Computational notebook: a nanobody against an acyl carrier protein

Target, acyl carrier protein from Luteimonas: MENSAILRRLTEMLQERVGSTDIPITAQTRLQELGIDSIIQVDIMLDLESELDFTFKSMSLPKDPTVEQIVALIQDAMAGGQTA
Starting binder, a nanobody of 117 residues: QVQLQESGGGLVQAGGSLRLSCAASGSISGLNGLGWYRQAPGKQRELVAVILGGEILYADSVKGRFTISRDNAKNTVYLQMDSLRPEDTAVYYCNALSSGPKPKRYWGQGTQVTVSS

Backbone model:
Amino acid sequence: MENSAILRRLTEMLQERVGSTDIPITAQTRLQELGIDSIIQVDIMLDLESELDFTFKSMSLPKDPTVEQIVALIQDAMAGGQTA
Amino acid sequence: QVQLQESGGGLVQAGGSLRLSCAASGSISGLNGLGWYRQAPGKQRELVAVILGGEILYADSVKGRFTISRDNAKNTVYLQMDSLRPEDTAVYYCNALSSGPKPKRYWGQGTQVTVSS
């Protein structure tokens, strides 16, 4: 799956959780800016794993990740024949 | 394939306790992301507790009141709910995610928890 498709889907999932905001969700948006706590973050990660048929290498994300950082982690996990 | 079945829901007064059980039809030792969700009427489903890679996480709204645990020998996940509040009223769903390159998400049918004042 291409980076743009991953970005689009992640953005949709974030939008579902937060509803309307004054700030558009972009690659540089930080999850804390959206009011997303750690449990909501984990929920989104689990949904992504199921929907996109991959497993994150670690469920421990960087502190206060940006959208693009999460996309990069997804790409790394999907590209790797690497086992965790 | 794993099937999940919740039990233990019911009507309880505020301040009371309930223990939910989620029995699995297969081994849960190979599953990633064992957790409990809830969905109140008119609200989105929310994750309230999860066991993930040996770590346990709780939603801020339930920290200190809810305790998630697992018993691999019985293939069962539990949610102990103490100090219940009316806002905890919801259908509670057990959820699991399989490990591997094509993870599958398994859902229970749900069990109703109603907390009256």
């Amino acid at each position: 799956m291409e980076n743009s498709a991953i970005l689009r889907r992640l953005t949709e999932m974030l939008q579902e959780r937060v509803g309307s905001t004054d700030i558009p969700i972009t690659a540089q948006t930080r999850l804390q800016e959206l009011g997303i706590d750690s449990i909501i973050q984990v929920d989104i990660m689990l949904d992504l794993e199921s929907e996109l048929d991959f497993t994150f290498k670690s469920m421990s994300l960087p502190k206060d990740p940006t959208v693009e950082q999460i996309v990069a982690l997804i790409q790394d996990a999907m590209a790797g024949g690497q086992t965790a | 394939q794993v099937q999940l079945q919740e039990s233990g829901g019911g009507l309880v007064q505020a301040g009371g306790s309930l223990r939910l059980s989620c029995a699995a039809s297969g081994s849960i030792s190979g599953l990633n992301g064992l957790g409990w969700y809830r969905q109140a009427p008119g609200k989105q489903r929310e994750l309230v507790a999860v066991i993930l890679g040996g770590e346990i996480l709780y939603a801020d709204s339930v920290k200190g009141r809810f305790t998630i645990s697992r018993d691999n020998a019985k293939n069962t996940v539990y949610l102990q709910m103490d100090s219940l509040r009316p806002e905890d009223t919801a259908v509670y769903y057990c959820n699991a995610l399989s490990s591997g390159p094509k993870p599958k998400r398994y859902w229970g049918q749900g069990t109703q928890v109603t907390v009256s004042s």

What these notes call binding is a computed prediction, and the structures are modelled too; nothing here has been measured. Residues are numbered sequentially along each chain. Acyl carrier proteins carry growing acyl chains during fatty acid synthesis.

The site on the target is a helical face with a nonpolar strip (I39, V42, L46) set among acids (D43, D47, E49), and S38 and S50 lie alongside. Loop residues D37, D53, F54, T55 and M59 border it. In the starting model, binder framework residue L47 and CDR2 residues L52, L57 and A59 cover nonpolar target side chains, while framework Y37 hydrogen-bonds to D43. From CDR3, L97 meets L46, E49 and S50, P103 meets E49, D53 and F54, and R105 forms salt bridges with D43 and D47. Binder D60 sits close to target D37, a pairing of like charges.

Each design below is compared with the template, meaning the best design so far.

Design 1. The mutations are L57M + P101M, on the starting binder. L57, in CDR2, rests against V42; P101, in CDR3, only grazes D53 and F54. The binder is altered by this pair, and its predicted grip on the target is kept about as it was. The template stays. M57 now reaches S38 and I39 as well as V42, and M101 still only brushes the loop. The added contact probably swaps one nonpolar surface for a similar one.

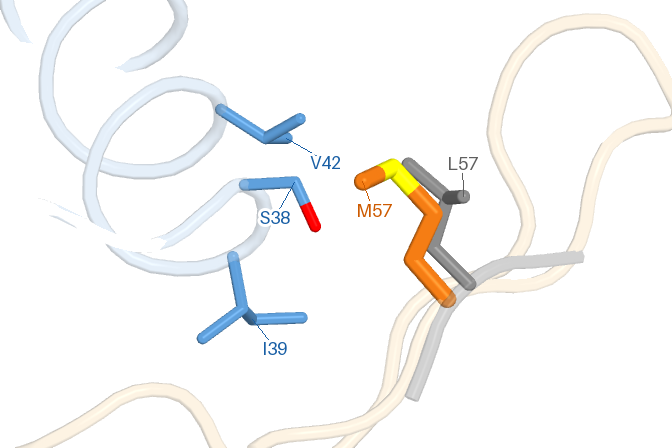
Close-up of L57M, with the old side chain in gray, the new one in orange and the target's S38, I39 and V42 in blue. Dashes in these pictures mark polar contacts in a single prediction; a bond that most other predictions lack is treated as absent in the text.

Design 2. The mutation is R105N, in CDR3. R105 holds salt bridges with D43 and D47 and lies against S50. Our model estimates that R105N diminishes binding, and the template stays. The modelled placement of N105 is too uncertain to read contacts from. Asparagine is shorter and uncharged, so it likely cannot replace the salt bridges.

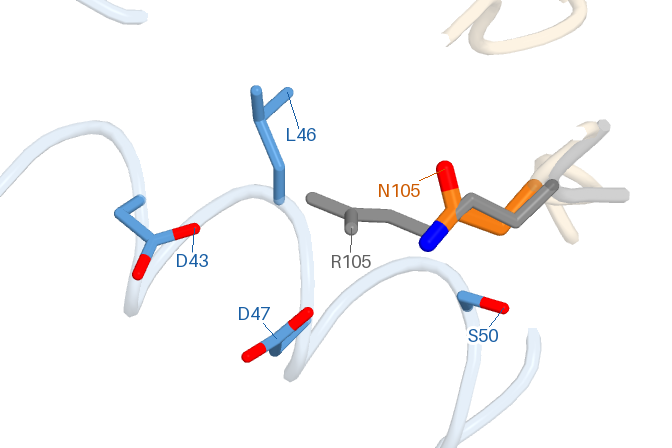
Close-up of R105N, laid onto the earlier design's pose, with the target's D43, L46, D47 and S50.

Design 3. The mutation is L97Y, in CDR3. L97 packs against L46, E49 and S50. With L97Y, the binder is predicted to bind the target more tightly, and this design becomes the template. Y97 keeps its contact with L46 and E49 and adds a hydrogen bond to E49. Nearby, R105 gains a hydrogen bond to the backbone of D43. Tyrosine plausibly suits a spot where a nonpolar residue and an acid sit side by side.

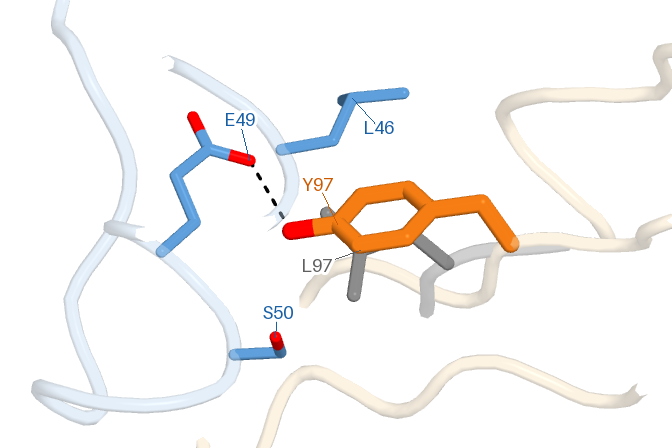
Close-up of L97Y, with the target's L46, E49 and S50.

Design 4. The mutations are L57R + R105L. In the template, L57 covers V42, while R105 pairs with D43 and D47, hydrogen-bonds to the backbone of D43 and touches L46. When you put both into the binder, predicted affinity for the target falls. The template stays. Neither new side chain has a dependable modelled position. The pair places a charge by nonpolar V42 and removes one facing two acids; either could be at fault, and this design cannot separate them.

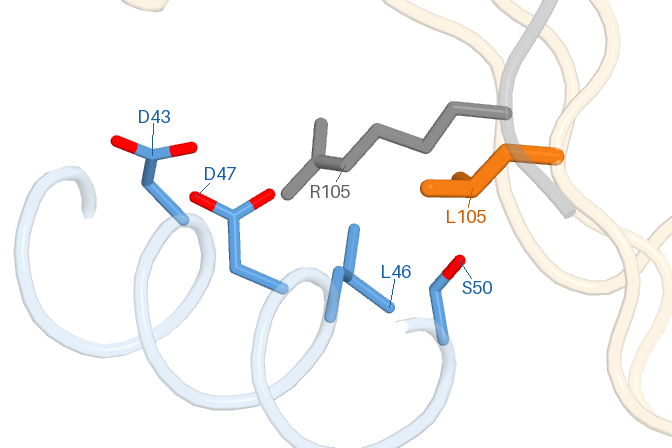
Close-up of R105L, with the target's D43, L46, D47 and S50.

Design 5. The mutation is P103L, in CDR3. P103 sits against E49 and D53. The binder is altered by P103L, and its grip on the target is, by prediction, loosened. The template stays. L103 cannot be placed with confidence, so the contacts offer no explanation.

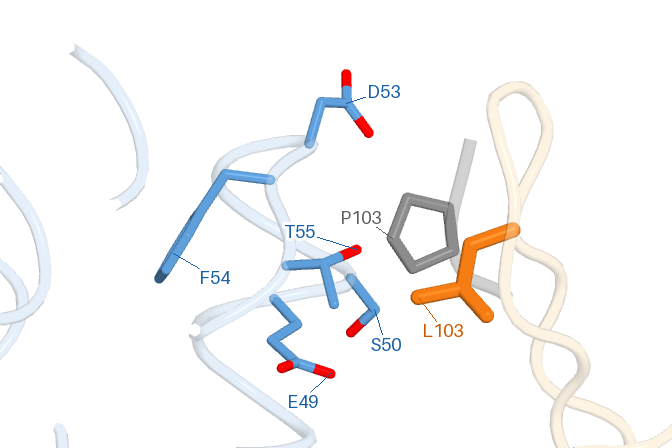
Close-up of P103L, laid onto the earlier design's pose, with the target's E49, S50, D53, F54 and T55.

Design 6. The mutation is Y97T. Y97 packs on L46 and E49 and hydrogen-bonds to E49. Our model estimates that Y97T leaves binding about the same, so the template stays. T97 touches only L46. L52 lets go of L46, and R105 trades its hydrogen bond to the D43 backbone for contact with S50. The tyrosine's bond to E49 therefore does not seem decisive in this template.

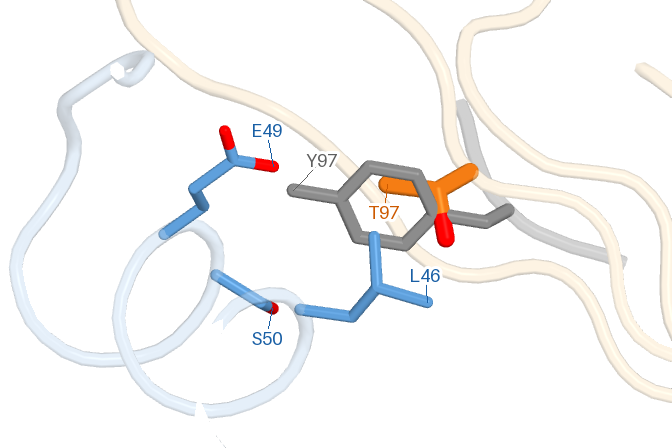
Close-up of Y97T, with the target's L46, E49 and S50.

Design 7. The mutation is R105V. R105 still has its salt bridges to D43 and D47, its hydrogen bond to the D43 backbone and its contact with L46. With R105V, the binder is predicted to bind the target less tightly, and the template stays. V105 has no reliable modelled position. A small nonpolar side chain can offer nothing polar to the two acids, which probably costs binding.

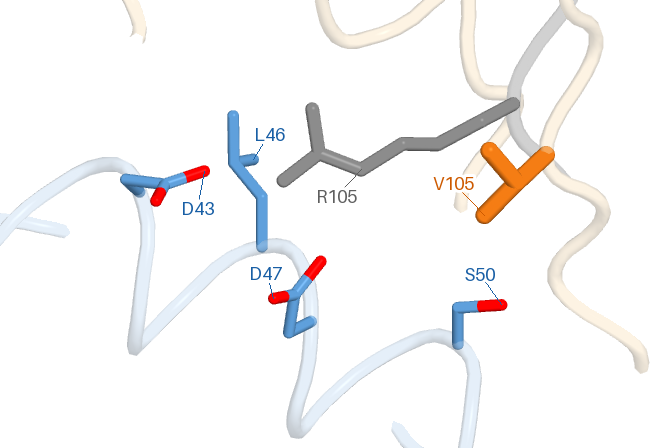
Close-up of R105V, with the target's D43, L46, D47 and S50.

Design 8. The mutation is A59S, in CDR2. A59 packs on I39. When you put A59S into the binder, predicted affinity for the target holds at about the same level. The template stays. S59 merely skims I39, and L52 loses its contact with M59. Alanine and serine are close in size, which may be why the swap is tolerated.

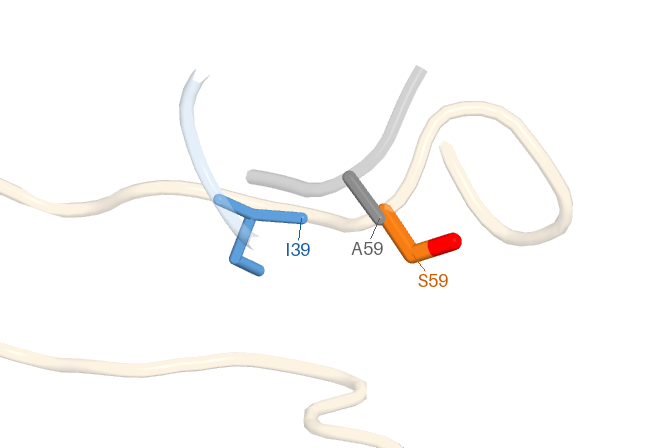
Close-up of A59S, with the target's I39.

Design 9. The mutation is S99R, in CDR3. S99 scarcely meets T55. The binder is altered by S99R, and its predicted grip on the target is tightened; this design becomes the template. R99 forms a salt bridge with E49 and packs on T55. K102 now rests on D53, while the backbone of G100 gives up its hydrogen bond to T55. A positive charge facing an acid is the likely benefit.

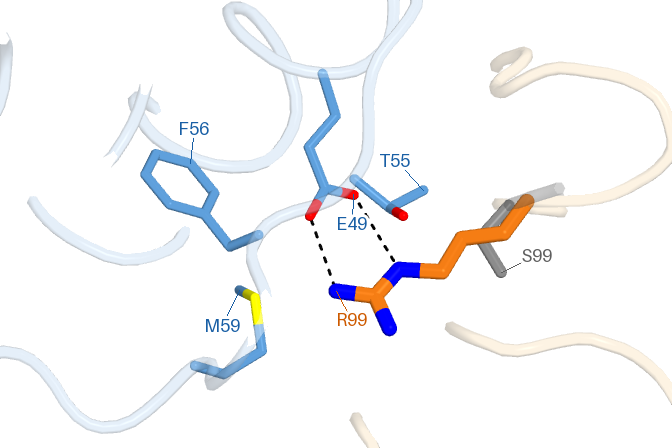
Close-up of S99R, with the target's E49, T55, F56 and M59.

Design 10. The mutation is P103L again, now on the template carrying R99. P103 here touches E49, S50 and D53. Our model estimates that P103L diminishes binding by a large margin, and the template stays. L103 touches the same three residues, so its own contacts do not explain the drop. Its neighbors do shift: R99 leaves T55 and K102 leaves D53.

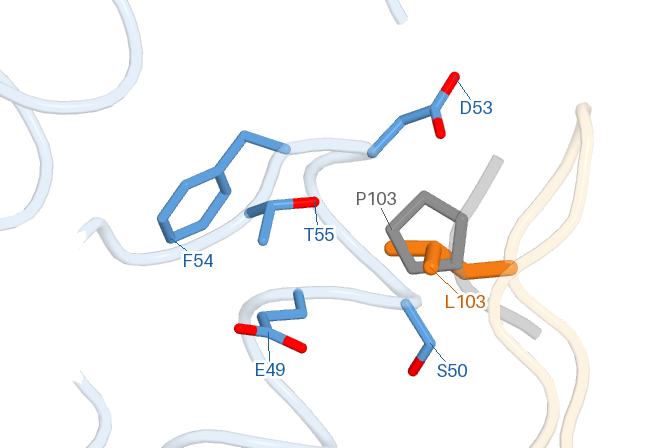
Close-up of P103L, with the target's E49, S50, D53, F54 and T55.

Design 11. The mutation is Y97K. Y97 packs on L46 and E49 and hydrogen-bonds to E49. With Y97K, the binder is predicted to bind the target far less tightly. The template stays. K97 keeps the packing and forms a salt bridge with E49, but R99 loses its own salt bridge there and its contact with T55. L52 moves from L46 to V42, and the G100 backbone again hydrogen-bonds to T55. Two positive side chains probably compete for one acid.

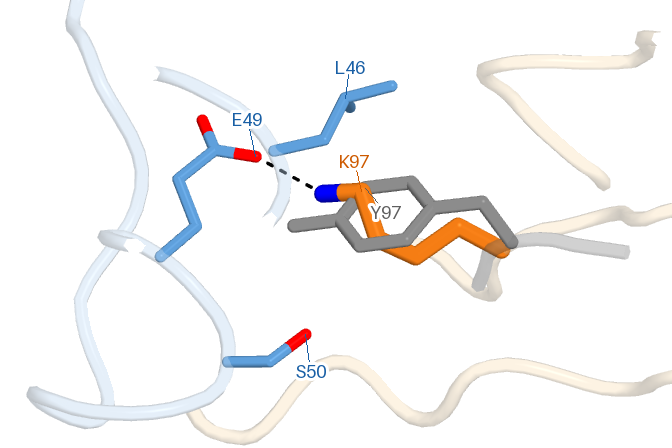
Close-up of Y97K, with the target's L46, E49 and S50.

Design 12. The mutation is R105H. R105 has salt bridges with D43 and D47, a hydrogen bond to the D43 backbone and contact with L46. When you put R105H into the binder, predicted affinity for the target rises, and this design becomes the template. H105 stays on L46 and hydrogen-bonds to D47. D60 gains a backbone hydrogen bond to D37 and packs on it, while L52, Y97 and P103 lose contacts with L46, E49 and D53 respectively. Histidine is both polar and aromatic, which may suit an acid beside a leucine, though the contact changes alone do not account for the gain.

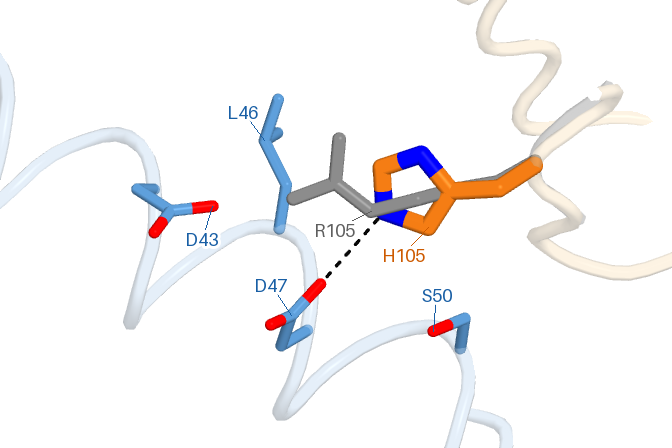
Close-up of R105H, with the target's D43, L46, D47 and S50.

Design 13. The mutations are G100P + K102R, both in CDR3. G100 has no steady contact with the target; K102 packs on D53. The binder is altered by this pair, and its predicted grip on the target is tightened. This design becomes the template. P100 still makes no steady contact, and R102 stays on D53. The backbone of P103 gains a hydrogen bond to S50. The contacts do not show which mutation matters.

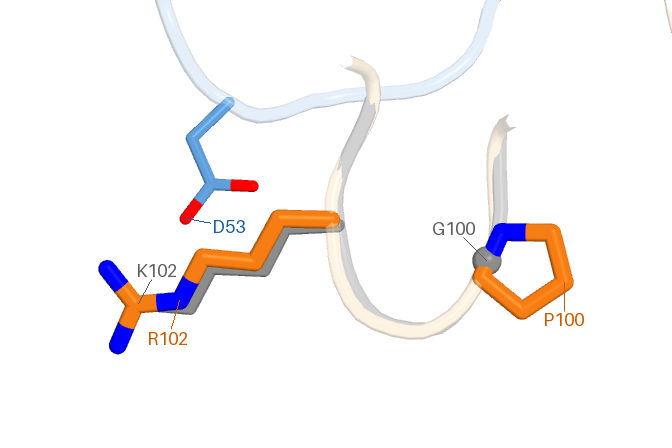
Close-up of G100P + K102R, with the target's D53.

Design 14. The mutations are V50R + K104Y. V50, in CDR2, packs on I39; K104, in CDR3, just grazes S50. Our model estimates that the pair diminishes binding by a wide margin, and the template stays. R50 turns up against L46, and Y104 does no more than K104 did. D60 loses its packing on D37, Y97 its hydrogen bond to the L46 backbone, and the P103 backbone its bond to S50. A charge in place of a nonpolar side chain is a likely cause, but the two mutations are not tested apart.

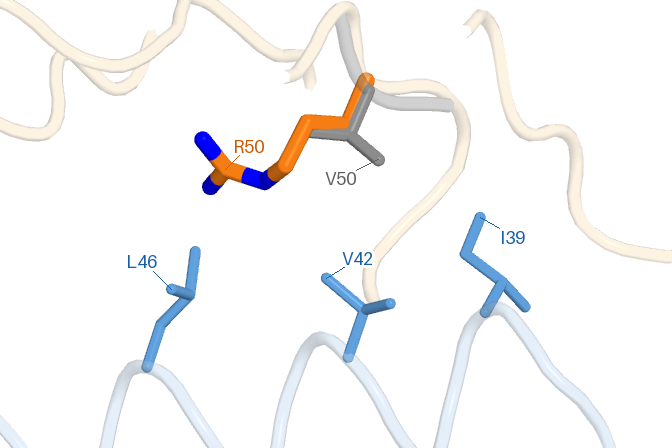
Close-up of V50R, with the target's I39, V42 and L46.

Design 15. The mutation is H105Q. H105 packs on L46 and hydrogen-bonds to D47. With H105Q, the binder is predicted to bind the target less tightly, and the template stays. Q105 hydrogen-bonds to D47 and S50 but leaves L46. Y37 and Y97 gain packing on D43 and E49, while D60, Y97 and the P103 backbone lose the same contacts as in the previous design. Glutamine has no aromatic ring, and the lost nonpolar contact may outweigh the extra hydrogen bond.

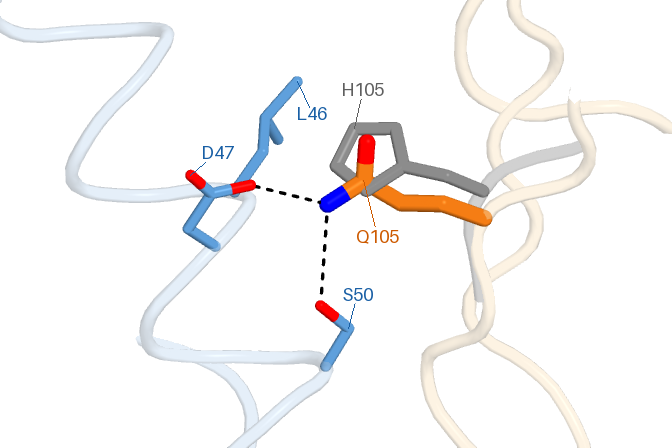
Close-up of H105Q, with the target's L46, D47 and S50.

Design 16. The mutation is Y97E. Y97 packs on L46 and hydrogen-bonds to its backbone and to E49. When you put Y97E into the binder, predicted affinity for the target falls sharply. The template stays. E97 sits near E49, like charge against like, and repulsion is the probable reason. V50 and L57 come off I39, D60 no longer packs on D37, and Q44 gains a hydrogen bond to the backbone of E16.

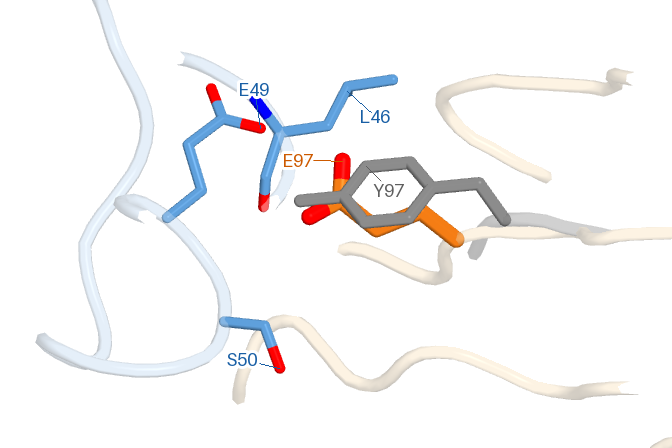
Close-up of Y97E, with the target's L46, E49 and S50.

Design 17. The mutation is Y97K, retried on the current template. Y97 has the same contacts with L46 and E49 as in the previous design. The binder is altered by Y97K, and its predicted grip on the target is greatly loosened, so the template stays. K97 has no trustworthy modelled position. As before, a second positive charge near R99 may be unwelcome.

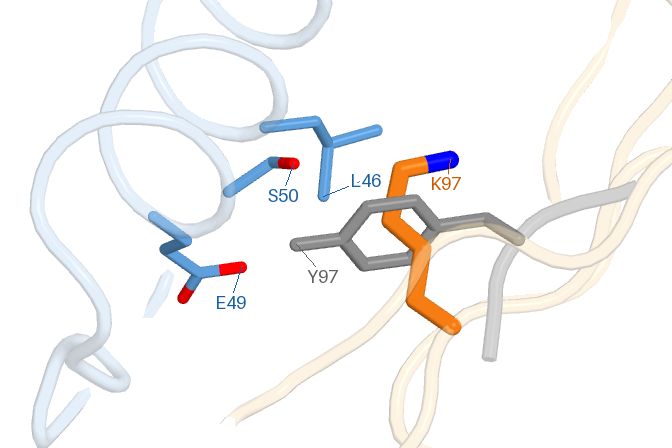
Close-up of Y97K, with the target's L46, E49 and S50.

The best design overall is the template from design 13, carrying L97Y + S99R + G100P + K102R + R105H. It is predicted to bind far better than the starting binder.

Final binder: QVQLQESGGGLVQAGGSLRLSCAASGSISGLNGLGWYRQAPGKQRELVAVILGGEILYADSVKGRFTISRDNAKNTVYLQMDSLRPEDTAVYYCNAYSRPPRPKHYWGQGTQVTVSS

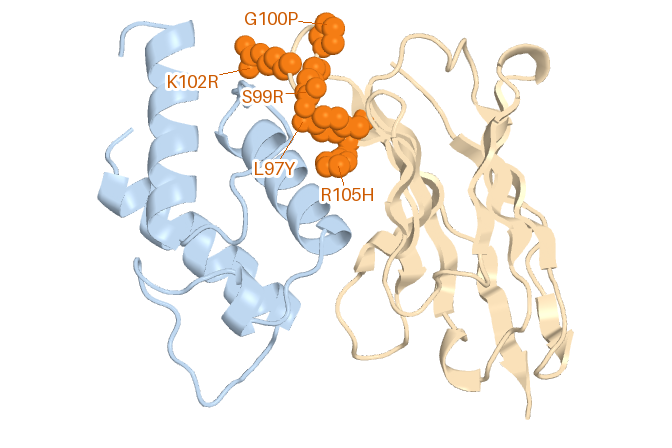
The whole final complex, with the target in pale blue, the binder in pale orange and the side chains that differ from the start as orange spheres.

What this target wants, as far as the predictions go, is a nonpolar patch from CDR2 and the framework, with a mostly polar CDR3 matched to the acids. L47, V50, L52 and L57 cover I39, V42, L46 and M59. Methionine at 57 and serine at 59 look tolerable; arginine at 50 or 57 appears only in losing pairs, so the warning against charge there is reasonable but unproven. Position 97 favors an uncharged side chain that can lie on L46: tyrosine is predicted to beat leucine, threonine roughly matched tyrosine in an earlier template, and both lysine and glutamate fare far worse. Position 99 favors arginine, opposite E49. Position 102 favors a positive side chain by D53, though arginine's advantage over lysine is not separated from G100P. Proline is worth keeping at 103, since leucine loses twice even where it keeps the same contacts. Position 105 favors histidine, which meets both D47 and L46; arginine is second best, while asparagine, valine and glutamine each lose to the template they were tried on. D60, close to D37, remains an untested place to look for improvement.